Side Chains at an Antibody Interface with a CDI Immunity Protein

A histidine, able both to pack against other side chains and to form hydrogen bonds, sits on a loop in our binding site, next to an aspartate. The target is a CDI immunity protein domain-containing protein from Bacillales, and the binder is an antibody Fv. All structures and binding effects here are computed rather than measured, and may be mistaken.

Target sequence: MLIDKQPVIQDFFSFLKSDLLDVLECLSNGEPWQDHMMGYELPEHSEENEFKEGIMIFINTSSYNEIIMKSTDFYDCLKEICVEFIGENPEQKDQVNLLIDKIKVVLNL

Starting design: VH: QVQLVQSGAEVKKPGASVKVSCKASGYTFTAHQIHWVRQAPGQGLEWMGYIIIVNGDTKYNEKFKGKATMTSDTSASTAYMELSSLRSDDTAVYYCARGIGRGRVFGYWGQGTTVTVSS VL: DIVMTQSPSTLSASVGDRVTITCKASQSISNQLAWYQQKPGKAPKLLISDASKLQSGVPSRFSGSGSGTEFTLTISSLQPDDFATYFCQQYGSETLTFGQGTKLEIK

A model of the two together, with the target as the first chain:
Amino acid sequence: MLIDKQPVIQDFFSFLKSDLLDVLECLSNGEPWQDHMMGYELPEHSEENEFKEGIMIFINTSSYNEIIMKSTDFYDCLKEICVEFIGENPEQKDQVNLLIDKIKVVLNL
Amino acid sequence: QVQLVQSGAEVKKPGASVKVSCKASGYTFTAHQIHWVRQAPGQGLEWMGYIIIVNGDTKYNEKFKGKATMTSDTSASTAYMELSSLRSDDTAVYYCARGIGRGRVFGYWGQGTTVTVSS
Amino acid sequence: DIVMTQSPSTLSASVGDRVTITCKASQSISNQLAWYQQKPGKAPKLLISDASKLQSGVPSRFSGSGSGTEFTLTISSLQPDDFATYFCQQYGSETLTFGQGTKLEIK
């Protein structure tokens, strides 16, 4: 449950919703993504060995914060935000679900 | 090995423009930002802004809005900075830089491009 | 913008000396401060991040300390390779700023 996660994780997925379709497209293609405030890095793109153990997310606002998430936790939090997005944008349900299925394969889940 | 290689020195007249390139290698270009920093002769360093390579979004230091335009060509792994309406006080060395990790602490620098503006 | 003020502007020292360079921020930046070394005609080289984190490949005679508004770079025993200009940089705000620099000269 996203609500039970550390503040940096809650903030990341909350902010992600405004760019959700762009993020889902990048994730489904196995590509990194960022904007002015935040982003993620897949294990194969990490320059740090300890970051290759999962998905690095970061928030770069008044201070820089990063954390490594297990792929399963990242995926579960992502699905939770997708449910919220679909509730607000029901016409996009099929597209979001298609991308989520592709992302499951990309993350080896 | 991360490497940033910049274009060569430029001599320009006032009112002209110049476009400096920064070719990146040794890392996933779309995973990072490219920052630009200038250093006027005998002066300190000034941060000019950055471009987010994956989507082309930019952030400029307010001092350089309207003067500098930052772009990139992902297929060429190259970032660009164009300076317009050049004046003599635009004479400086211009660096591209990349942060360590995703931060704004610059572990990787280009060799610098000297732009000289003289009449 | 957060103004970064370095002192001294120029420092004359001899090989083997212990030197200290100070950087003051106009408002608190927590630990979000980096130190760079720059030699004539070269790009800056990152020495220290997060006020005190020594970068890989940087000699252990370099150290950083401080938090909030006051920060120091210390070279415990100056070597010939250390004569250069040193800059601090804050990254605690959206607009990044550098100190004006400290030129470390051979005495």
């Amino acid at each position: 449950m996203l609500i039970d996660k550390q503040p940096v994780i809650q903030d990341f997925f909350s902010f992600l919703k405004s760019d959700l379709l762009d993020v889902l497209e990048c994730l489904s293609n196995g590509e990194p993504w960022q904007d002015h405030m935040m982003g993620y890095e897949l294990p194969e793109h990490s320059e740090e060995n300890e970051f290759k153990e999962g998905i690095m997310i970061f928030i770069n606002t008044s201070s820089y914060n990063e954390i490594i998430m297990k792929s399963t936790d990242f995926y579960d939090c992502l699905k939770e935000i997708c449910v919220e997005f679909i509730g607000e944008n029901p016409e996009q349900k099929d597209q979001v679900n298609l991308l989520i299925d592709k992302i499951k394969v990309v993350l080896n889940l | 090995q991360v490497q940033l290689v910049q274009s060569g020195a430029e001599v320009k007249k006032p009112g002209a423009s110049v476009k400096v390139s920064c070719k990146a290698s040794g890392y996933t270009f779309t995973a990072h930002q490219i920052h630009w920093v200038r250093q006027a002769p005998g002066q300190g360093l000034e941060w000019m802004g950055y471009i987010i390579i994956v989507n082309g979004d930019t952030k400029y230091n307010e001092k350089f809005k309207g003067k500098a335009t930052m772009t990139s060509d992902t297929s060429a792994s190259t970032a660009y900075m164009e300076l317009s309406s050049l004046r003599s006080d635009d004479t400086a060395v211009y660096y591209c830089a990349r942060g360590i990790g995703r931060g704004r602490v610059f572990g990787y620098w280009g060799q610098g491009t000297t732009v000289t503006v003289s009449s | 913008d957060i103004v970064m003020t370095q002192s001294p502007s120029t420092l004359s020292a001899s090989v083997g000396d212990r030197v200290t360079i100070t950087c003051k921020a106009s408002q608190s930046i927590s630990n979000q401060l980096a130190w760079y070394q720059q030699k004539p005609g070269k790009a800056p080289k990152l020495l220290i991040s997060d006020a005190s984190k020594l970068q890989s490949g940087v000699p252990s005679r370099f150290s950083g300390s401080g938090s909030g508004t006051e920060f120091t770079l210390t070279i415990s025993s100056l070597q010939p390779d250390d004569f250069a200009t040193y800059f601090c940089q804050q990254y605690g705000s959206e607009t990044l700023t550098f100190g004006q620099g400290t030129k470390l000269e051979i005495k």

HC and LC mark the antibody's heavy and light chains, each numbered sequentially. Every trial edits the best design so far and is compared with it.

Trial 1. HC V54, in CDR-H2, lightly brushes target C26, P32, W33 and Q34. What does HC V54Y do? Prediction: binding is much weaker. No reliable pose emerges, so we can only infer that the ring is too bulky here.

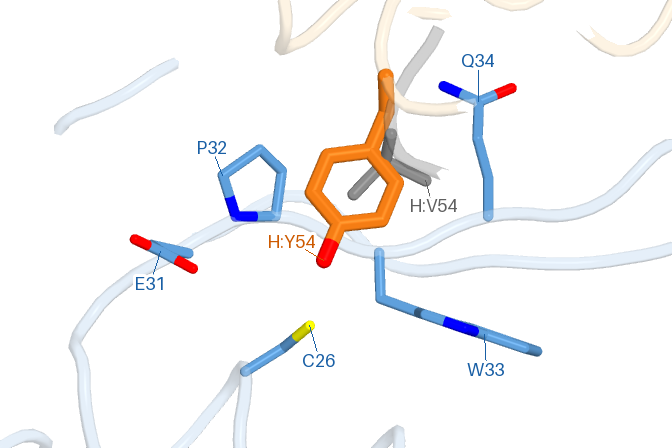
HC V54Y near target C26, P32, W33 and Q34, with the old side chain gray, the new one orange and target residues blue. These views use one predicted model apiece and draw its polar contacts as dashes; the description keeps to bonds found in a majority of the models.

Trial 2. HC R102, in CDR-H3, lies against target E41, F58 and Y64 and forms a salt bridge with E41. How does HC R102L fare? Prediction: binding weakens. The model settles on no clear pose, perhaps because leucine offers the glutamate no polar partner.

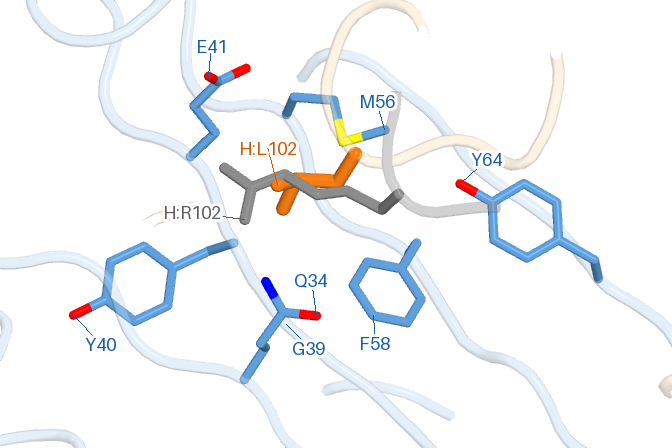
HC R102L with target E41, M56, F58 and Y64.

Trial 3. HC Y50, in CDR-H2, rests against the loop histidine, target H36, and hydrogen-bonds to it. What follows from HC Y50S? Prediction: far weaker binding. The pose is uncertain; serine keeps a hydroxyl but probably lacks the reach and surface of the ring.

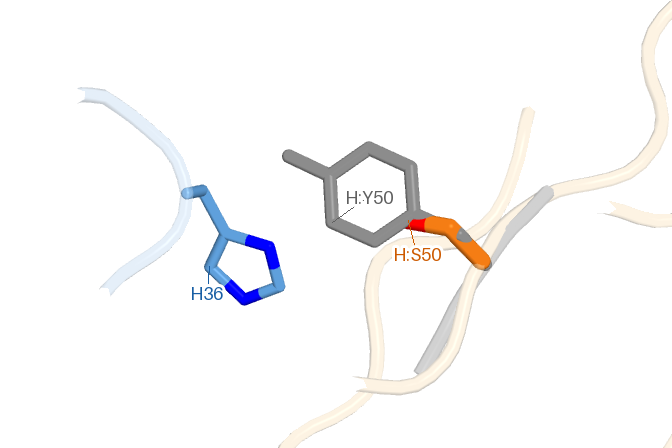
HC Y50S with target H36.

Trial 4. Return to HC R102, with its salt bridge to target E41 and contacts with F58 and Y64. What about HC R102H? Prediction: binding is much stronger, and the edit is carried forward. Histidine hydrogen-bonds to target E41 and nestles against M56, F58 and Y64, while its backbone bonds to N60 and Y64. A compact polar ring seems to suit both the acid and its hydrophobic neighbours, as leucine cannot.

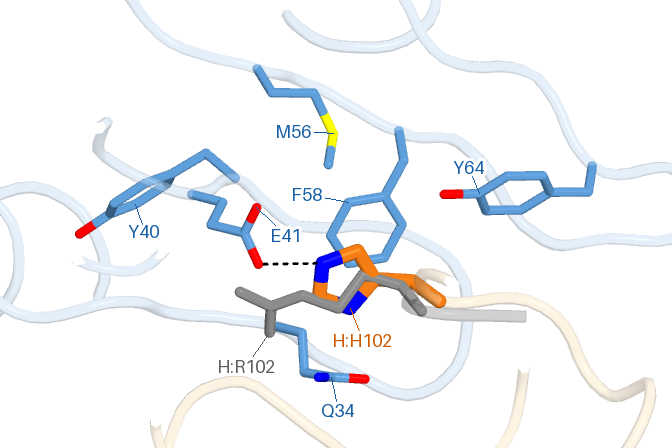
HC R102H with target E41, M56, F58 and Y64.

Trial 5. HC A31, in CDR-H1, touches target P32 and makes a backbone hydrogen bond to Q34. What happens with HC A31L? Prediction: binding weakens sharply. Leucine contacts both residues, but the pose shifts. New contacts form with target E47 and N60, while HC T28 leaves target H45, and HC Q33 and Y50 lose their hydrogen bonds to target Q34 and H36. The extra bulk apparently displaces the antibody.

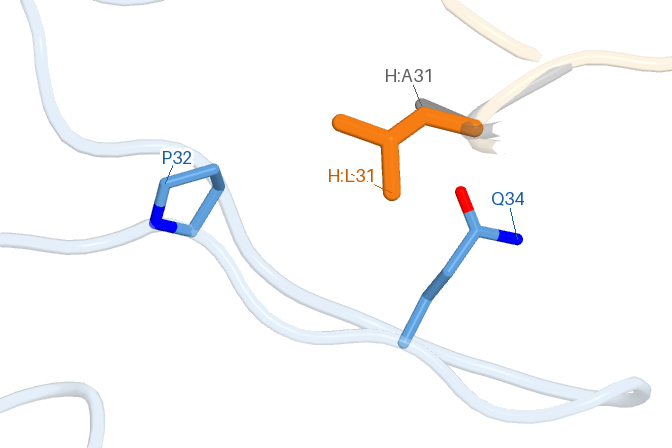
HC A31L with target P32 and Q34, the old binder laid onto the new pose.

Trial 6. HC R98, in CDR-H3, forms a salt bridge with target E47. What would you expect of HC R98H? Prediction: much weaker binding. There is no dependable pose, and histidine, shorter and mostly neutral, probably cannot maintain the bridge.

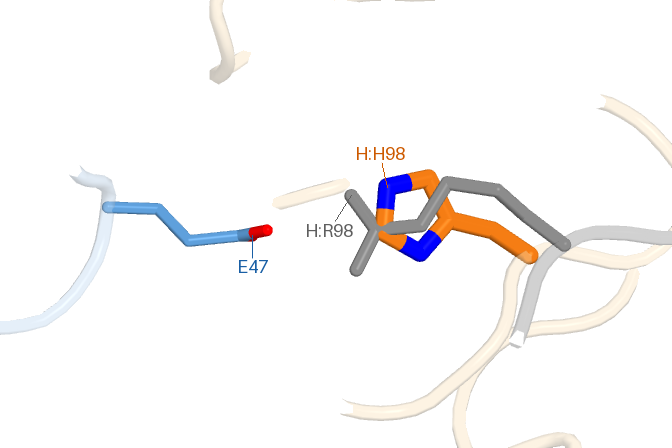
HC R98H with target E47.

Trial 7. HC Y50 still offers target H36 a ring and a hydrogen bond. How does HC Y50T compare? Prediction: binding is far weaker. Threonine makes no lasting target contact, and although HC K59 now meets target H36, HC R104 loses its bond to that residue's backbone. As with serine, the side chain seems too short.

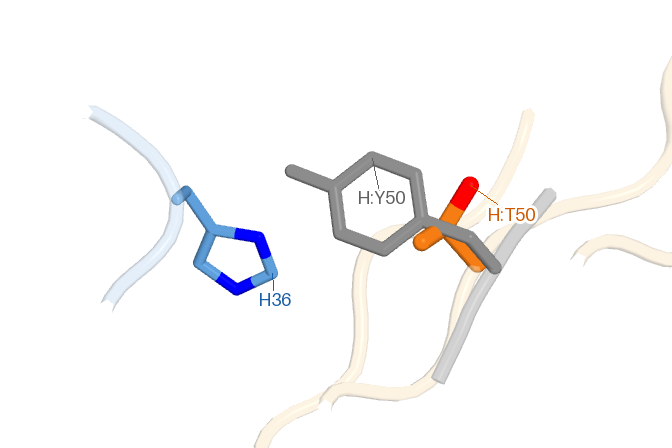
HC Y50T with target H36.

Trial 8. HC K59, in CDR-H2, grazes target H36. What comes of HC K59Q? Prediction: binding is about the same, so lysine stays. Glutamine makes equally faint contact, suggesting that the charge matters little.

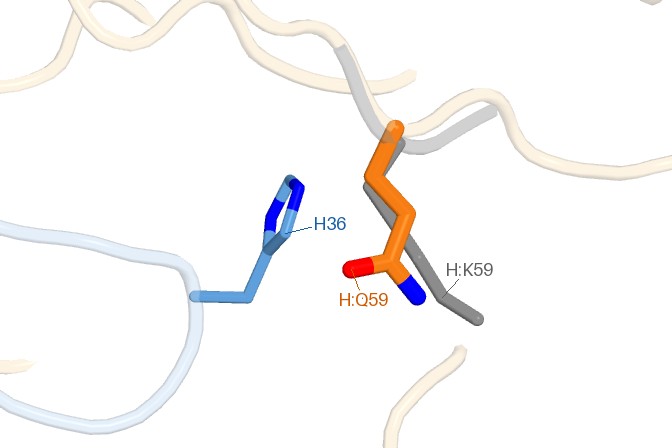
HC K59Q with target H36.

Trial 9. Consider HC A31 again, against target P32 with its backbone bonded to Q34. What does HC A31V do? Prediction: binding becomes much weaker. Valine keeps both interactions and also reaches target E41 and H45, so the contacts alone do not explain the result. Taken with leucine, it suggests there is little room here.

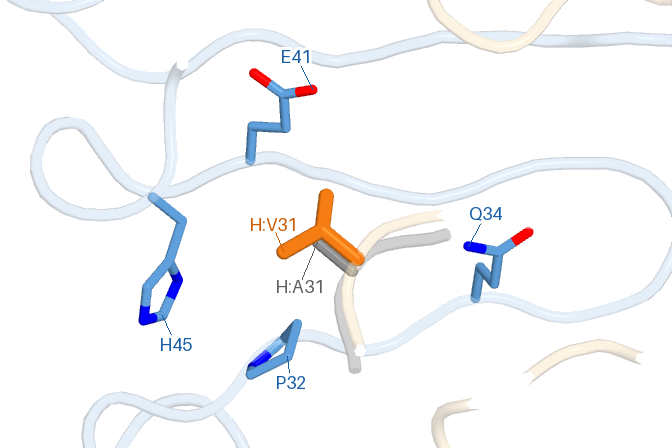
HC A31V with target P32, Q34, E41 and H45.

Trial 10. HC T28, in CDR-H1, leans on H45 in a target helix. Where does HC T28Q lead? Prediction: to far weaker binding. Glutamine keeps that contact and adds a hydrogen bond to target H45, which leaves the loss unexplained.

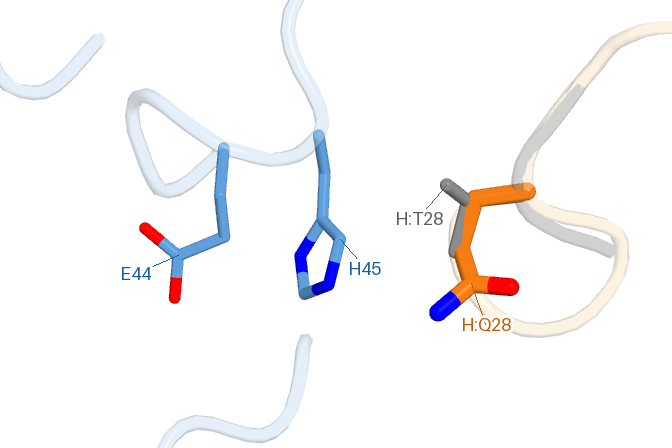
HC T28Q with target E44 and H45.

Trial 11. HC Q33, in CDR-H1, hydrogen-bonds to target Q34. How does HC Q33H fare? Prediction: binding is weaker. Histidine keeps the bond, presses against target Q34 and bonds to the backbone of D35, but LC Q32 loses contact with target S63. That distant loss may outweigh the local gains.

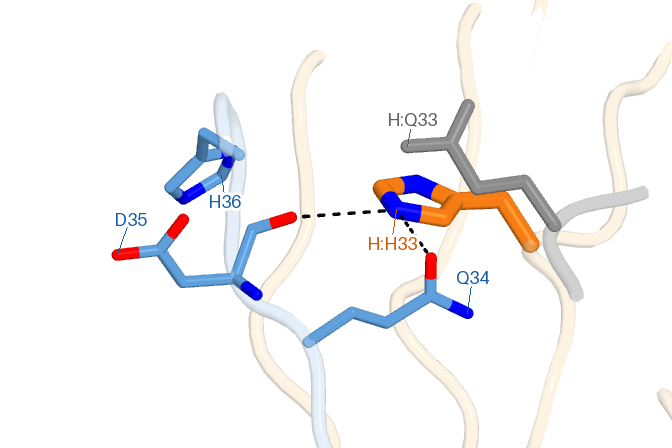
HC Q33H with target Q34, D35 and H36.

Trial 12. HC D57, in CDR-H2, just reaches target H36. What changes with HC D57N? Prediction: binding is essentially unchanged, and aspartate stays. Asparagine remains at the fringe, and a new hydrogen bond from HC N55 to the backbone of target Q34 brings no evident benefit.

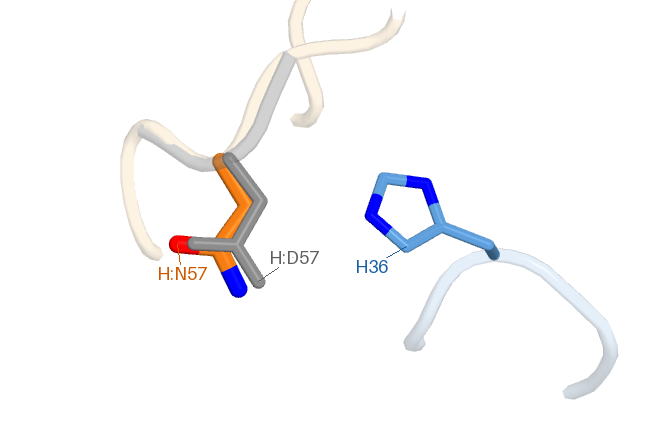
HC D57N with target H36.

Trial 13. HC T30, in CDR-H1, skims target P32. What follows from HC T30L? Prediction: binding is stronger, making this the best design so far. Leucine settles against the proline, probably because its longer nonpolar side chain covers more of the ring.

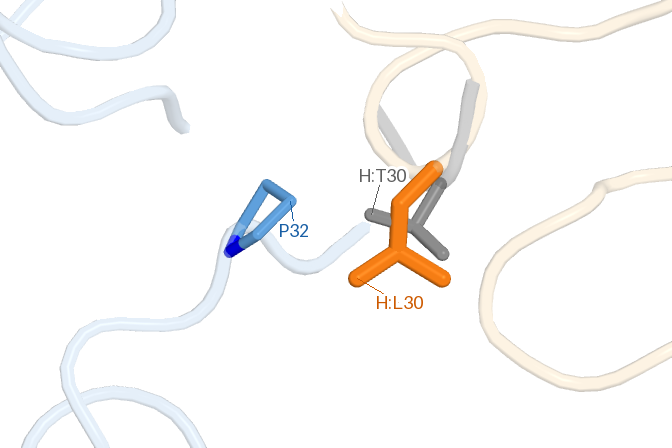
HC T30L with target P32.

Trial 14. LC Y91, in CDR-L3, has glancing contact with target S62. What would you expect of LC Y91F? Prediction: binding holds about level, so tyrosine stays. Phenylalanine touches the serine just as lightly, suggesting that the hydroxyl contributes little.

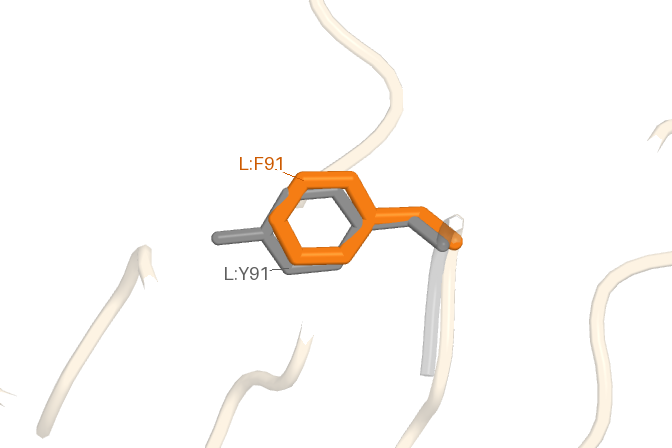
LC Y91F, with no target residue close enough to draw.

Trial 15. HC G101, in CDR-H3, brushes target Y64. What happens with HC G101R? Prediction: binding strengthens, and the edit is kept. Arginine lies along target F51 and E66 and forms a salt bridge with the latter. Its length and charge probably engage a patch that glycine cannot reach.

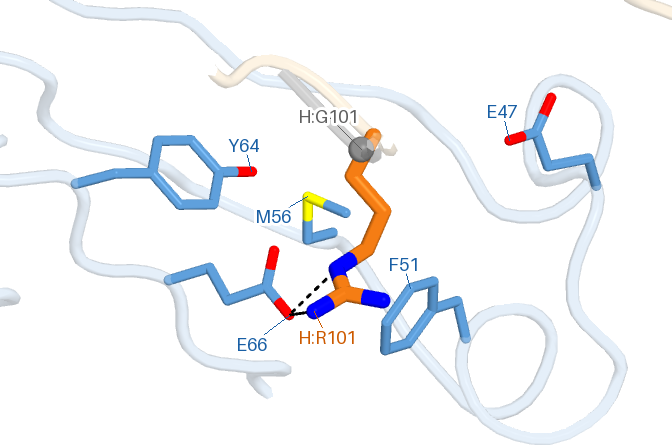
HC G101R with target F51, Y64 and E66.

The best design overall carries HC T30L/G101R/R102H, and its predicted binding is much stronger than that of the starting design.

Final design: VH: QVQLVQSGAEVKKPGASVKVSCKASGYTFLAHQIHWVRQAPGQGLEWMGYIIIVNGDTKYNEKFKGKATMTSDTSASTAYMELSSLRSDDTAVYYCARGIRHGRVFGYWGQGTTVTVSS VL: DIVMTQSPSTLSASVGDRVTITCKASQSISNQLAWYQQKPGKAPKLLISDASKLQSGVPSRFSGSGSGTEFTLTISSLQPDDFATYFCQQYGSETLTFGQGTKLEIK

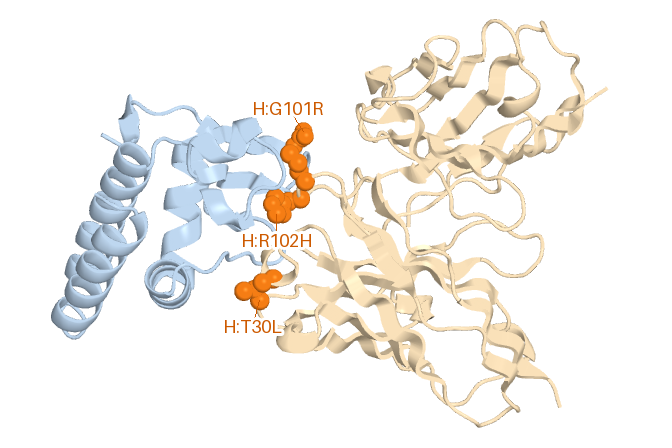
The final complex, with the target pale blue, the binder pale orange and side chains that differ from the start as orange spheres.

What, then, does this target want? The predictions favor an interface carried by the heavy chain. In CDR-H3, they favor arginines at HC 98 and 101 for target E47 and E66, and histidine at HC 102, where target E41 adjoins M56, F58 and Y64. Along the target loop from P32 to H36, they favor leucine at HC 30, a small alanine at HC 31, glutamine at HC 33 and tyrosine at HC 50, with the untested HC I52 adding packing.

They disfavor larger side chains at HC 28, 31 and 54, short ones at HC 50, leucine at HC 102, and histidine at HC 33 or 98. Modest edits at the margins, HC 57, HC 59 and LC 91, change little. Avoid judging an edit by added contacts alone, since several variants gain them and are still predicted to bind more weakly.